# Design review: a helical minibinder against methylmalonyl-CoA epimerase

The surface covered by this binder is a mixed one: a proline and histidines from a loop, a shallow nonpolar patch on the strands, and a surrounding scatter of lysines, arginines and acids. It belongs to the mitochondrial methylmalonyl-CoA epimerase of a digenean fluke, an enzyme that interconverts the two epimers of methylmalonyl-CoA. Every structure and every outcome below came from computation; nothing was measured.

Target sequence: MLAKLQPLLCSFARGLSTKPWKVTGLNHVAMVVPDVEKAATFYRDTFGVQVDKPFTAEAHGVHVAFVHMGNTKIELISPIDEHSPVAKFLERNKSGGLHHICVEVDDLRGAVEGIKKKNLRFLAPEPKVGACGLPVIFMHPKDANGVLIELEASHSTEGH

Starting binder, 90 residues: MTEEERRLVRALLNQSFNGVIVSAYDLLEDASRSEKREDVEEAKRRAREVARVTLRRLRRAISPEGQEEARKIGREVLRHLDELEREVDQ

The two are predicted to dock like this:
Amino acid sequence: MLAKLQPLLCSFARGLSTKPWKVTGLNHVAMVVPDVEKAATFYRDTFGVQVDKPFTAEAHGVHVAFVHMGNTKIELISPIDEHSPVAKFLERNKSGGLHHICVEVDDLRGAVEGIKKKNLRFLAPEPKVGACGLPVIFMHPKDANGVLIELEASHSTEGH
Amino acid sequence: MTEEERRLVRALLNQSFNGVIVSAYDLLEDASRSEKREDVEEAKRRAREVARVTLRRLRRAISPEGQEEARKIGREVLRHLDELEREVDQ
């Protein structure tokens, strides 16, 4: 009686993940507008959607409101003054406009590494934890068809 | 400072960094389309002013314990502004 030898695959001993990162959703679309209060009212009255109470993030130089669209949200942003990070956008686009999209990914570190391997750039060297408590980073718009794309981790616990 | 407060301060600093960097890119990219050299120089000056004002607002809003992290983010912002400015000059 001869037992057949089965080779063992040693690749699993290295602990490497074989799953690619993926997009898990569109977290938000950011719009710069002249007046967040008026824009919030427009969305609430016109589309009957839930709109959070506007607030001022003075340290960030903006007024903000979130419009809930069911499967994503619109982030309405207006400058508090001419020193706001979004003041120039509004000067160039006096009625307002689309500023960026935020894409959720299940593995932000893996996404950043994979995107860099394609010779695509980011506006910062590494993700930073934002106000939501999750890491975020912006792609370089010249590498993204002229669009500001923000990547955000979809949750704080990888491998849950 | 509590751990919750420390986490909030770090998040605010990080979000402001992203806002300043995106603003600087927008200013410099818009100006790079101009044939006038003074438009690029004005965009550089304005990008630095946005950074300076934003960092000042942040430092006024955070506790003494957060000042070192705010200073680190300030240096990181200036380094990235230099990189973005070099891209426009090419």

Helix 1 of the binder carried most of the starting interface. Its Val22 lay on the target's Phe138 and Leu148, Phe17 on Ala124 and Lys128, and Tyr25 on Leu123, His140 and Pro141. Around these, binder acids met target bases: Asp26 with Arg92, Glu29 with Lys142, Asp30 with Lys88. Helix 2 added Val50 against Pro85, Val53 against His83, and Arg57 paired with Asp81. Helix 3 touched the edge through Glu76 and His80. Each step below was compared with the incumbent, the best design up to that point.

1. The first step was Asp30His, on helix 1. What it did to this binder, by prediction, was lower its affinity, so the incumbent stayed. Asp30 had formed a salt bridge with the target's Lys88, whereas the histidine had no reliably modelled position. The likely reason is charge: histidine is mostly neutral and offers a lysine no negative partner.

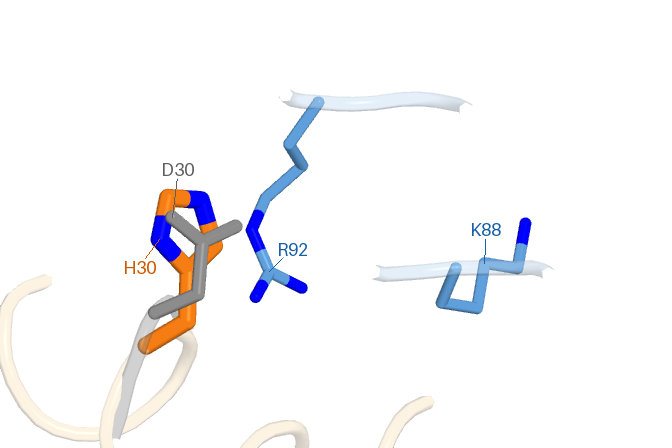
Asp30His on the binder, with the old side chain in gray, the new one in orange, and the target's Lys88 and Arg92 in blue. Only one of the repeated predictions is pictured each time, with dashes for its possible hydrogen bonds; a bond that most other predictions lack is treated as absent in the text.

2. The next substitution was Gln15Ile, also on helix 1. With it in place, the complex with the target was predicted to be less stable, and the incumbent was kept. Gln15 had rested against the target's His60; the isoleucine could not be placed with confidence. One inference is that a polar side chain suits the neighborhood of this histidine better than a purely greasy one.

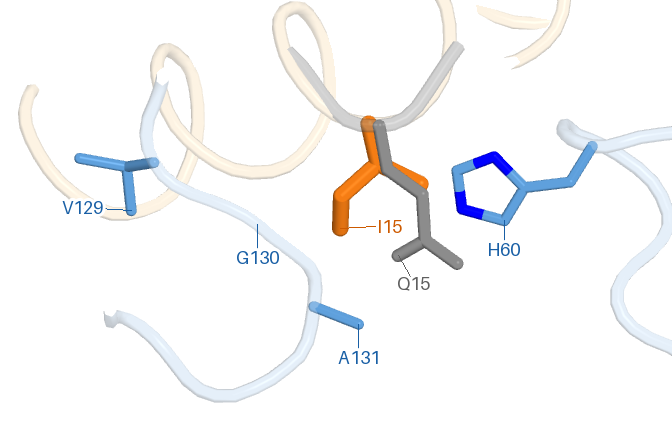
Binder Gln15Ile near the target's His60, Val129, Gly130 and Ala131.

3. Position 15 was then tested with Gln15Ser. The thing to know about this substitution is that it was predicted to leave the interaction with the target about as it was, so it was not carried forward. Serine replaced glutamine's packing on the target's His60 with a hydrogen bond to the same residue. That exchange may explain the near tie: the side chain was shorter, but still polar.

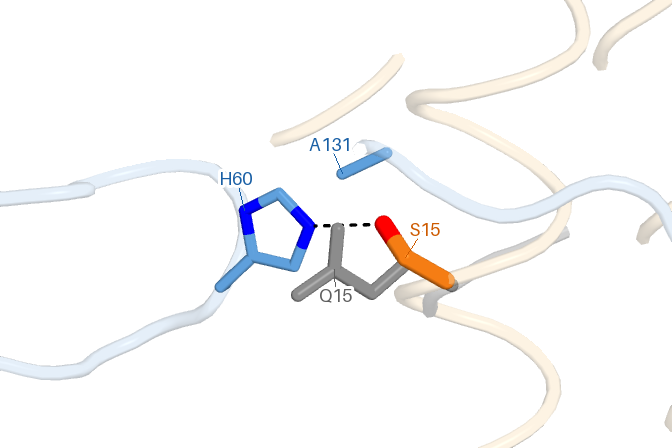
Binder Gln15Ser near the target's His60 and Ala131.

4. This step paired Glu29Asp on helix 1 with Glu87Arg on helix 3. In the double variant, predicted recognition of the target was about equal to that of the incumbent, which remained in place. Asp29 kept the salt bridge to the target's Lys142, as expected when one acid replaces another. Residue 87 only grazed the target's His140 both before and after, so its change of charge had little to act on.

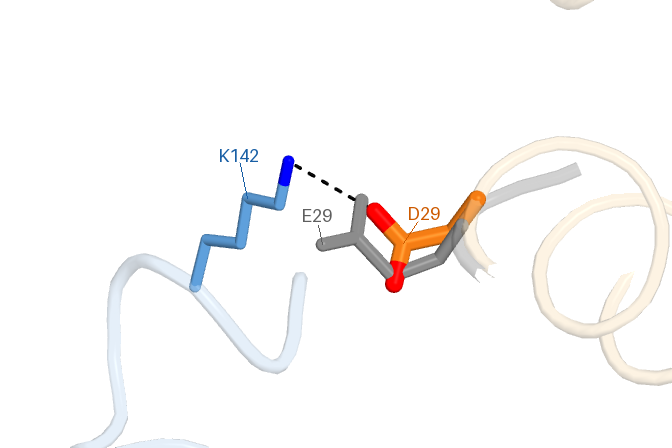
Binder Glu29Asp beside the target's Lys142.

5. Leu12Met, on helix 1, came next. What it produced, where the target was concerned, was tighter predicted binding, and it became part of the incumbent. The contacts do not explain the gain. Leu12 had packed on the target's His60 and hydrogen-bonded to it through its own backbone, while Met12 made only slight contact there. Both side chains are nonpolar, and methionine is the more flexible.

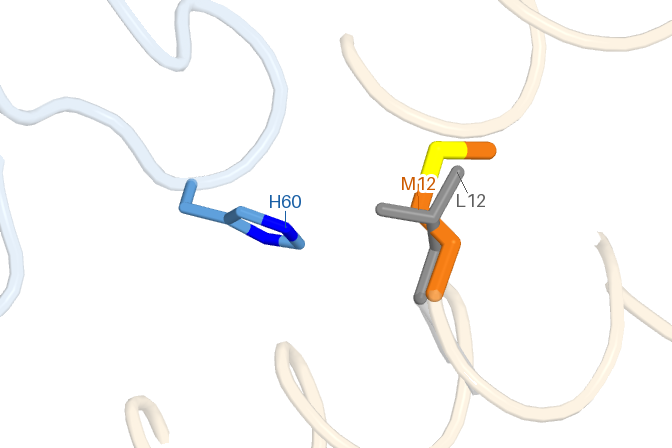
Binder Leu12Met at the target's His60.

6. Two substitutions on helix 2 were made together, Glu49Gln and Arg57Tyr. What they did to this binder was lower its predicted affinity by a wide margin, and the incumbent stood. Glu49 had packed on the target's His83; Arg57 had packed on Ala59 and Ile80 and formed a salt bridge with Asp81. Neither replacement had a dependable pose. Tyrosine cannot supply the positive charge that Asp81 had been paired with, which may have contributed, but the two changes were never separated.

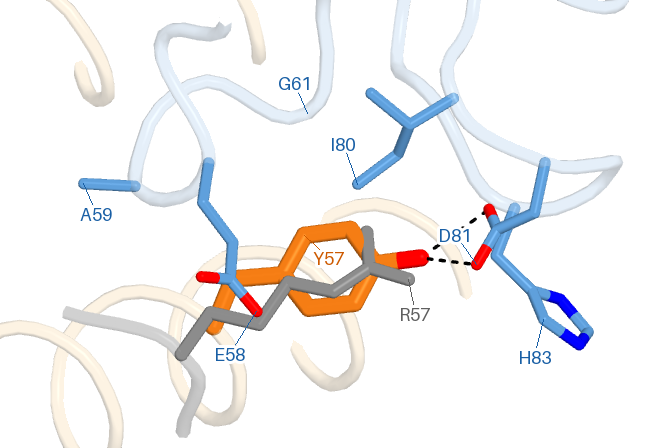
Binder Arg57Tyr near the target's Glu58, Ala59, Gly61, Ile80, Asp81 and His83.

7. Val53Glu, on helix 2, followed. With the binder carrying it, the complex was expected to be less stable than before, and the change was dropped. Valine and glutamate both packed on the target's His83, so contact itself was not lost. A plausible reason is that the glutamate brought a charge into a nonpolar contact without gaining a salt bridge in return.

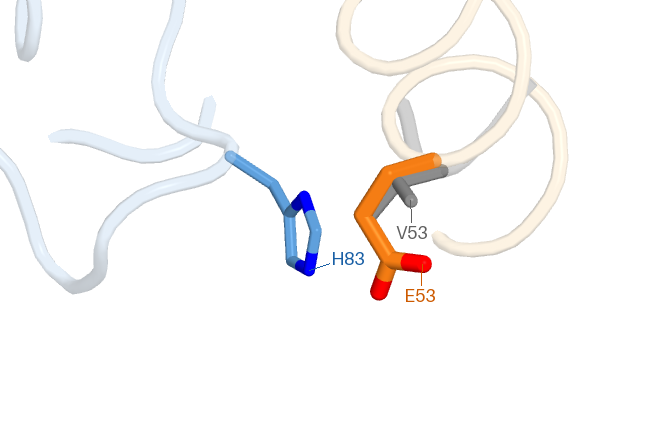
Binder Val53Glu against the target's His83.

8. The next step was Val50Tyr, one helical turn before position 53. The thing to know about it is that it was predicted to weaken the interaction with the target severely; the incumbent was retained. Val50 had sat against the target's Pro85, while the tyrosine had no trustworthy placement. Size is the probable difficulty, since a large aromatic ring had to fit where a small side chain had been.

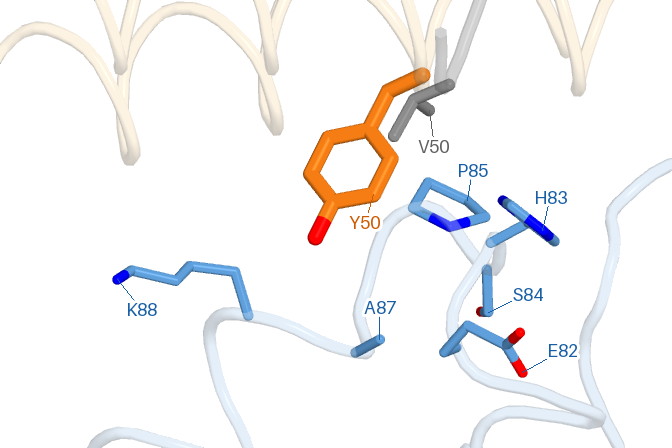
Binder Val50Tyr near the target's Glu82, His83, Ser84, Pro85, Ala87 and Lys88.

9. Val22Glu changed the middle of helix 1. In this variant, recognition of the target was predicted to be far poorer than in the incumbent, which was kept. The glutamate still lay against the target's Phe138 and Leu148, and it added packing and a hydrogen bond to His99. The new bond evidently did not compensate, perhaps because an acid is costly to bury against nonpolar side chains.

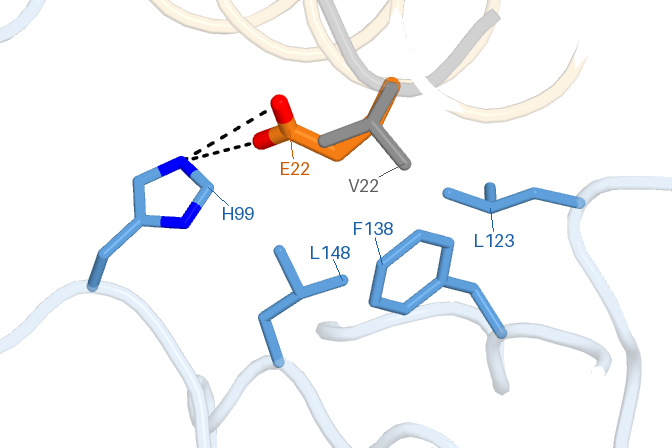
Binder Val22Glu near the target's His99, Leu123, Phe138 and Leu148.

10. Glu29Asp returned, this time with His80Asn on helix 3. What the pair produced, where the target was concerned, was tighter predicted binding, and both were carried forward. Asp29 again held its salt bridge to the target's Lys142. His80 had packed on Ala124 and Pro125; Asn80 instead hydrogen-bonded to the backbone of Leu123, and the binder's Phe17 now packed on Ala124. The new polar contact may have helped, but no variant isolated either substitution.

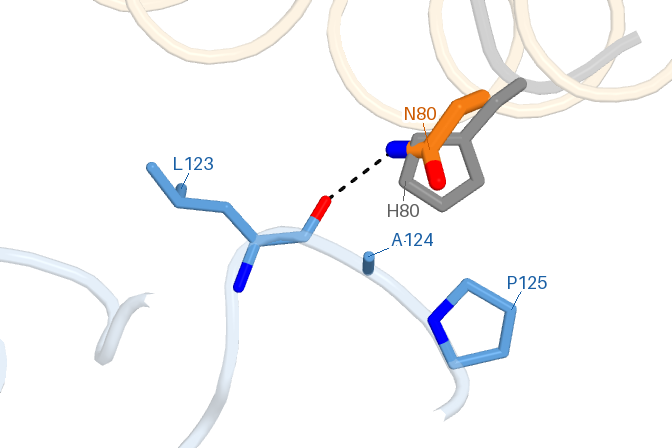
Binder His80Asn near the target's Leu123, Ala124 and Pro125.

11. Ser23Ala, on helix 1, was then tried alone. What it did to this binder was leave its predicted affinity about unchanged, so the incumbent was not replaced. Ser23 had both packed on the target's Pro85 and hydrogen-bonded to its backbone; Ala23 kept only the packing. The retained nonpolar contact may have offset the lost bond.

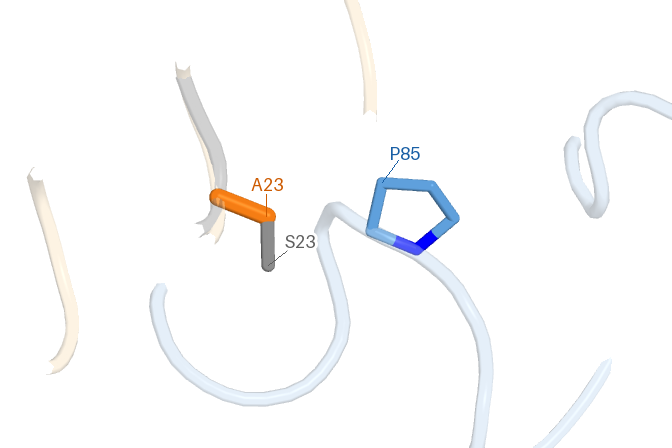
Binder Ser23Ala at the target's Pro85.

12. Position 22 was revisited with Val22Ile. With this substitution, the complex was predicted to be about as stable as before, and the incumbent stayed. Isoleucine packed on the target's Phe138 and Leu148 just as valine had, and the binder's Glu49 picked up a hydrogen bond to His83. The two side chains are similar in size and equally nonpolar, which fits the small difference.

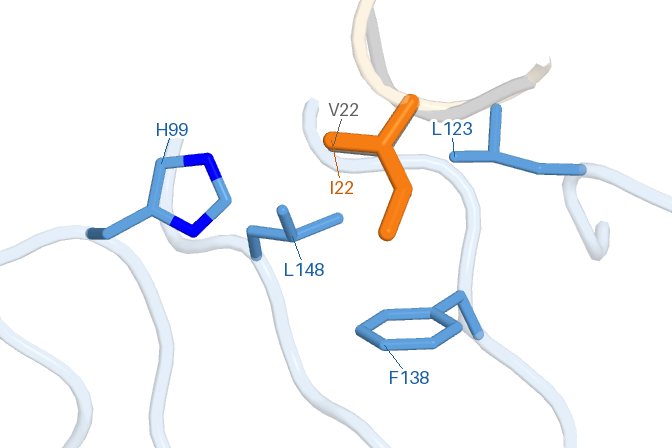
Binder Val22Ile near the target's His99, Leu123, Phe138 and Leu148.

13. Gly19Met put a side chain on helix 1 where there had been none. The thing to know about it is that it was predicted to strengthen the interaction with the target, and it was carried forward. Gly19 had made only marginal contact with Pro85. Met19 packed on the target's His60, Val62 and Pro85, and Met12 regained its backbone hydrogen bond to His60. The added nonpolar contact is the likely source of the gain.

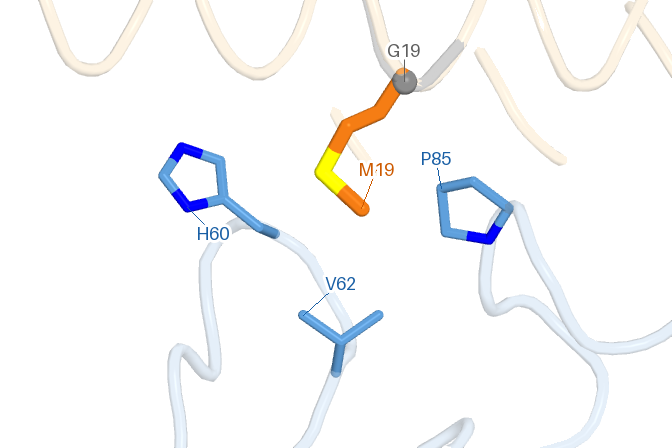
Binder Gly19Met against the target's His60, Val62 and Pro85.

14. Asn14Gly was combined with Ser23Ala, both on helix 1. In the double variant, recognition of the target was predicted to be improved over the incumbent, and both were carried forward. Asn14 gave up its packing on the target's Lys128 and Val129 and its hydrogen bond to the Val129 backbone. Meanwhile Arg10 came to pack on Val129, Ala11 on Ala131 and Ile73 on Lys128. A smaller residue 14 may have allowed that closer approach. Ser23Ala had made little difference alone, which points toward Asn14Gly, though that earlier test used a different incumbent.

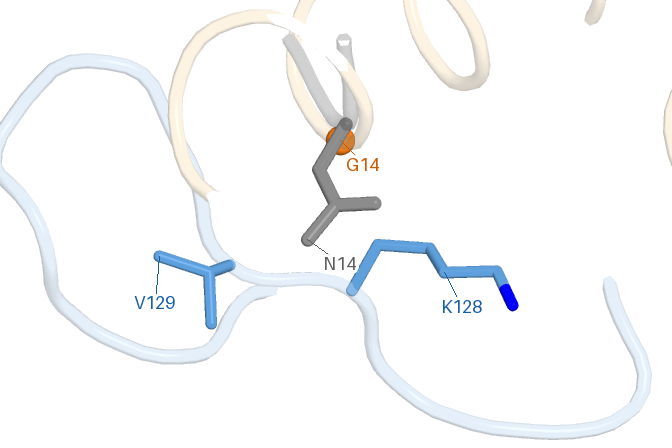
Binder Asn14Gly near the target's Lys128 and Val129.

15. Gly14Leu was joined with Phe17Tyr. What the two produced, where the target was concerned, was much weaker predicted binding, and neither was kept. Leu14 packed on the target's Pro127 and Pro135, and Tyr17 hydrogen-bonded to the backbone of Pro125. However, Arg10 and Ala11 lost their packing, and Met12 its backbone bond to His60. Bulk at position 14 may have displaced these neighbors, but Phe17Tyr could also have contributed.

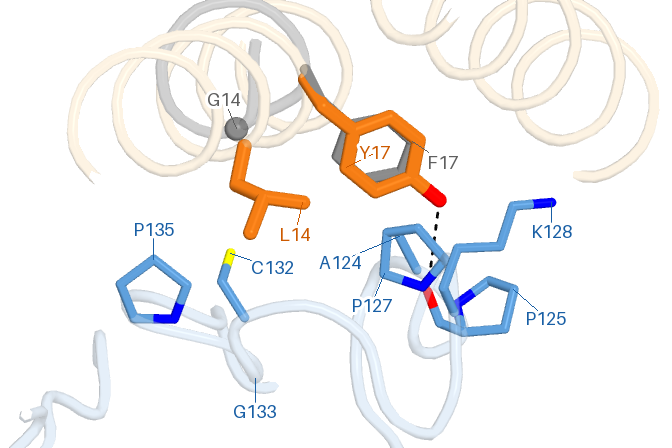
Binder Gly14Leu and Phe17Tyr near the target's Ala124, Pro125, Pro127, Lys128, Cys132, Gly133 and Pro135.

16. Gly14Pro was made together with Leu27Ile. What the pair did to this binder was lower its predicted affinity heavily, so the incumbent held. Ile27 packed on the target's Lys88 as Leu27 had, while Arg10, Ala11 and Gln15 lost their packing around Val129 and Ala131. Proline is poorly tolerated inside a helix, which makes it the likelier problem, although the two were not tested apart.

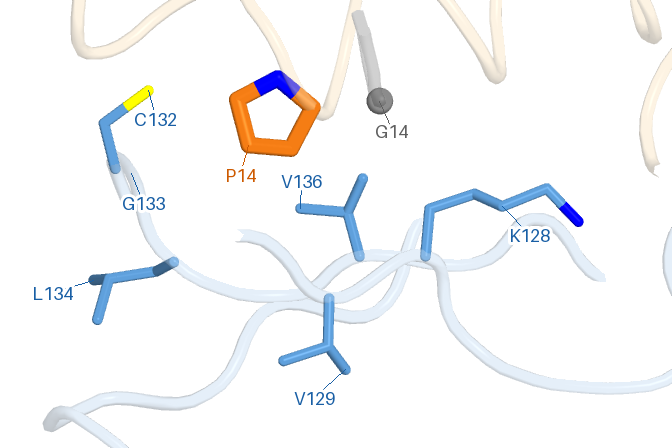
Binder Gly14Pro near the target's Lys128, Val129, Cys132, Gly133, Leu134 and Val136.

17. Ser16Lys, on helix 1, was a single substitution. With it, the complex was predicted to be far less stable, and the change was discarded. Lys16 kept a hydrogen bond to the target's His60 and added contacts with Ala59, yet Met12 lost its backbone bond to His60. The longer, charged side chain may have crowded a site that suited serine; the contacts alone do not account for so large a drop.

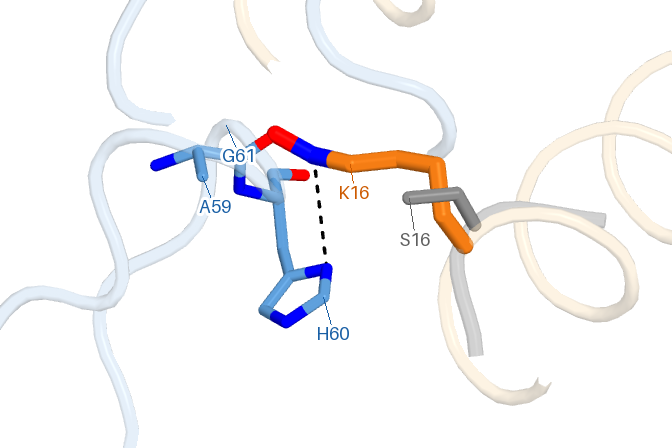
Binder Ser16Lys near the target's Ala59, His60 and Gly61.

18. Val50Ile on helix 2 was paired with Gly66Asp on helix 3. The thing to know about the pair is that it was predicted to leave the interaction with the target nearly untouched, and the incumbent was retained. Ile50 packed on the target's Pro85 as valine had, and residue 66 had no steady contact with the target in either form. That is consistent with the near tie.

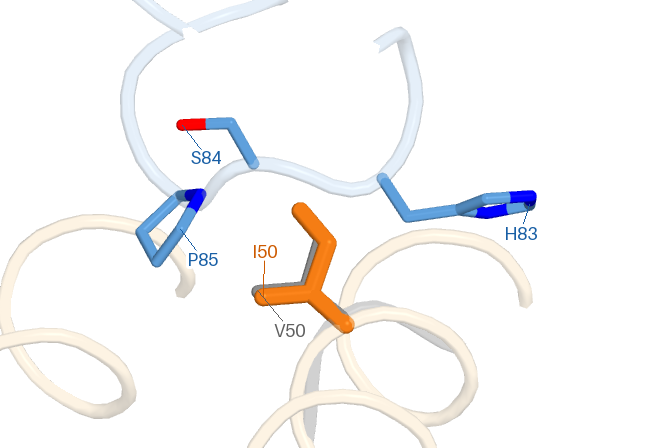
Binder Val50Ile near the target's His83, Ser84 and Pro85.

The best design overall was therefore the one reached at step 14, predicted to be far better than the start. It carried Leu12Met, Asn14Gly, Gly19Met, Ser23Ala, Glu29Asp and His80Asn.

Final binder: MTEEERRLVRAMLGQSFNMVIVAAYDLLDDASRSEKREDVEEAKRRAREVARVTLRRLRRAISPEGQEEARKIGREVLRNLDELEREVDQ

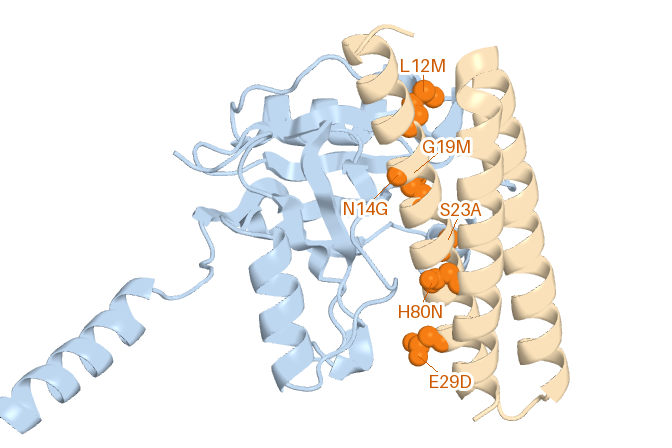
The whole final complex, with the target in pale blue, the binder in pale orange, and the side chains that differ from the start as orange spheres.

What this target wants, as far as the predictions favor anything, is a nonpolar ridge on helix 1 with charges matched around it. Position 22 needs a medium-sized nonpolar side chain against Phe138 and Leu148; valine and isoleucine served about equally, and glutamate did badly. Position 19 favors methionine over glycine, reaching His60, Val62 and Pro85. On helix 2, position 50 favors valine or isoleucine on Pro85 and not tyrosine, and position 53 favors valine over glutamate beside His83.

Near His60, position 15 favors glutamine or serine over isoleucine, position 16 favors serine over lysine, and position 12 favors methionine over leucine for reasons the contacts leave open. Position 14 seems best left as glycine, since leucine and proline both appeared in much weaker pairs, though never alone.

At the charged rim, an acid at position 30 suits Lys88 and Arg92, and either acid at position 29 can pair with Lys142. Arginine at 57 is worth keeping opposite Asp81, with the caution that its loss was tested only alongside Glu49Gln. Asparagine at 80 is promising but unproven by itself. The things to avoid are acids set into nonpolar contacts, large side chains where small ones already fit, and proline within helix 1.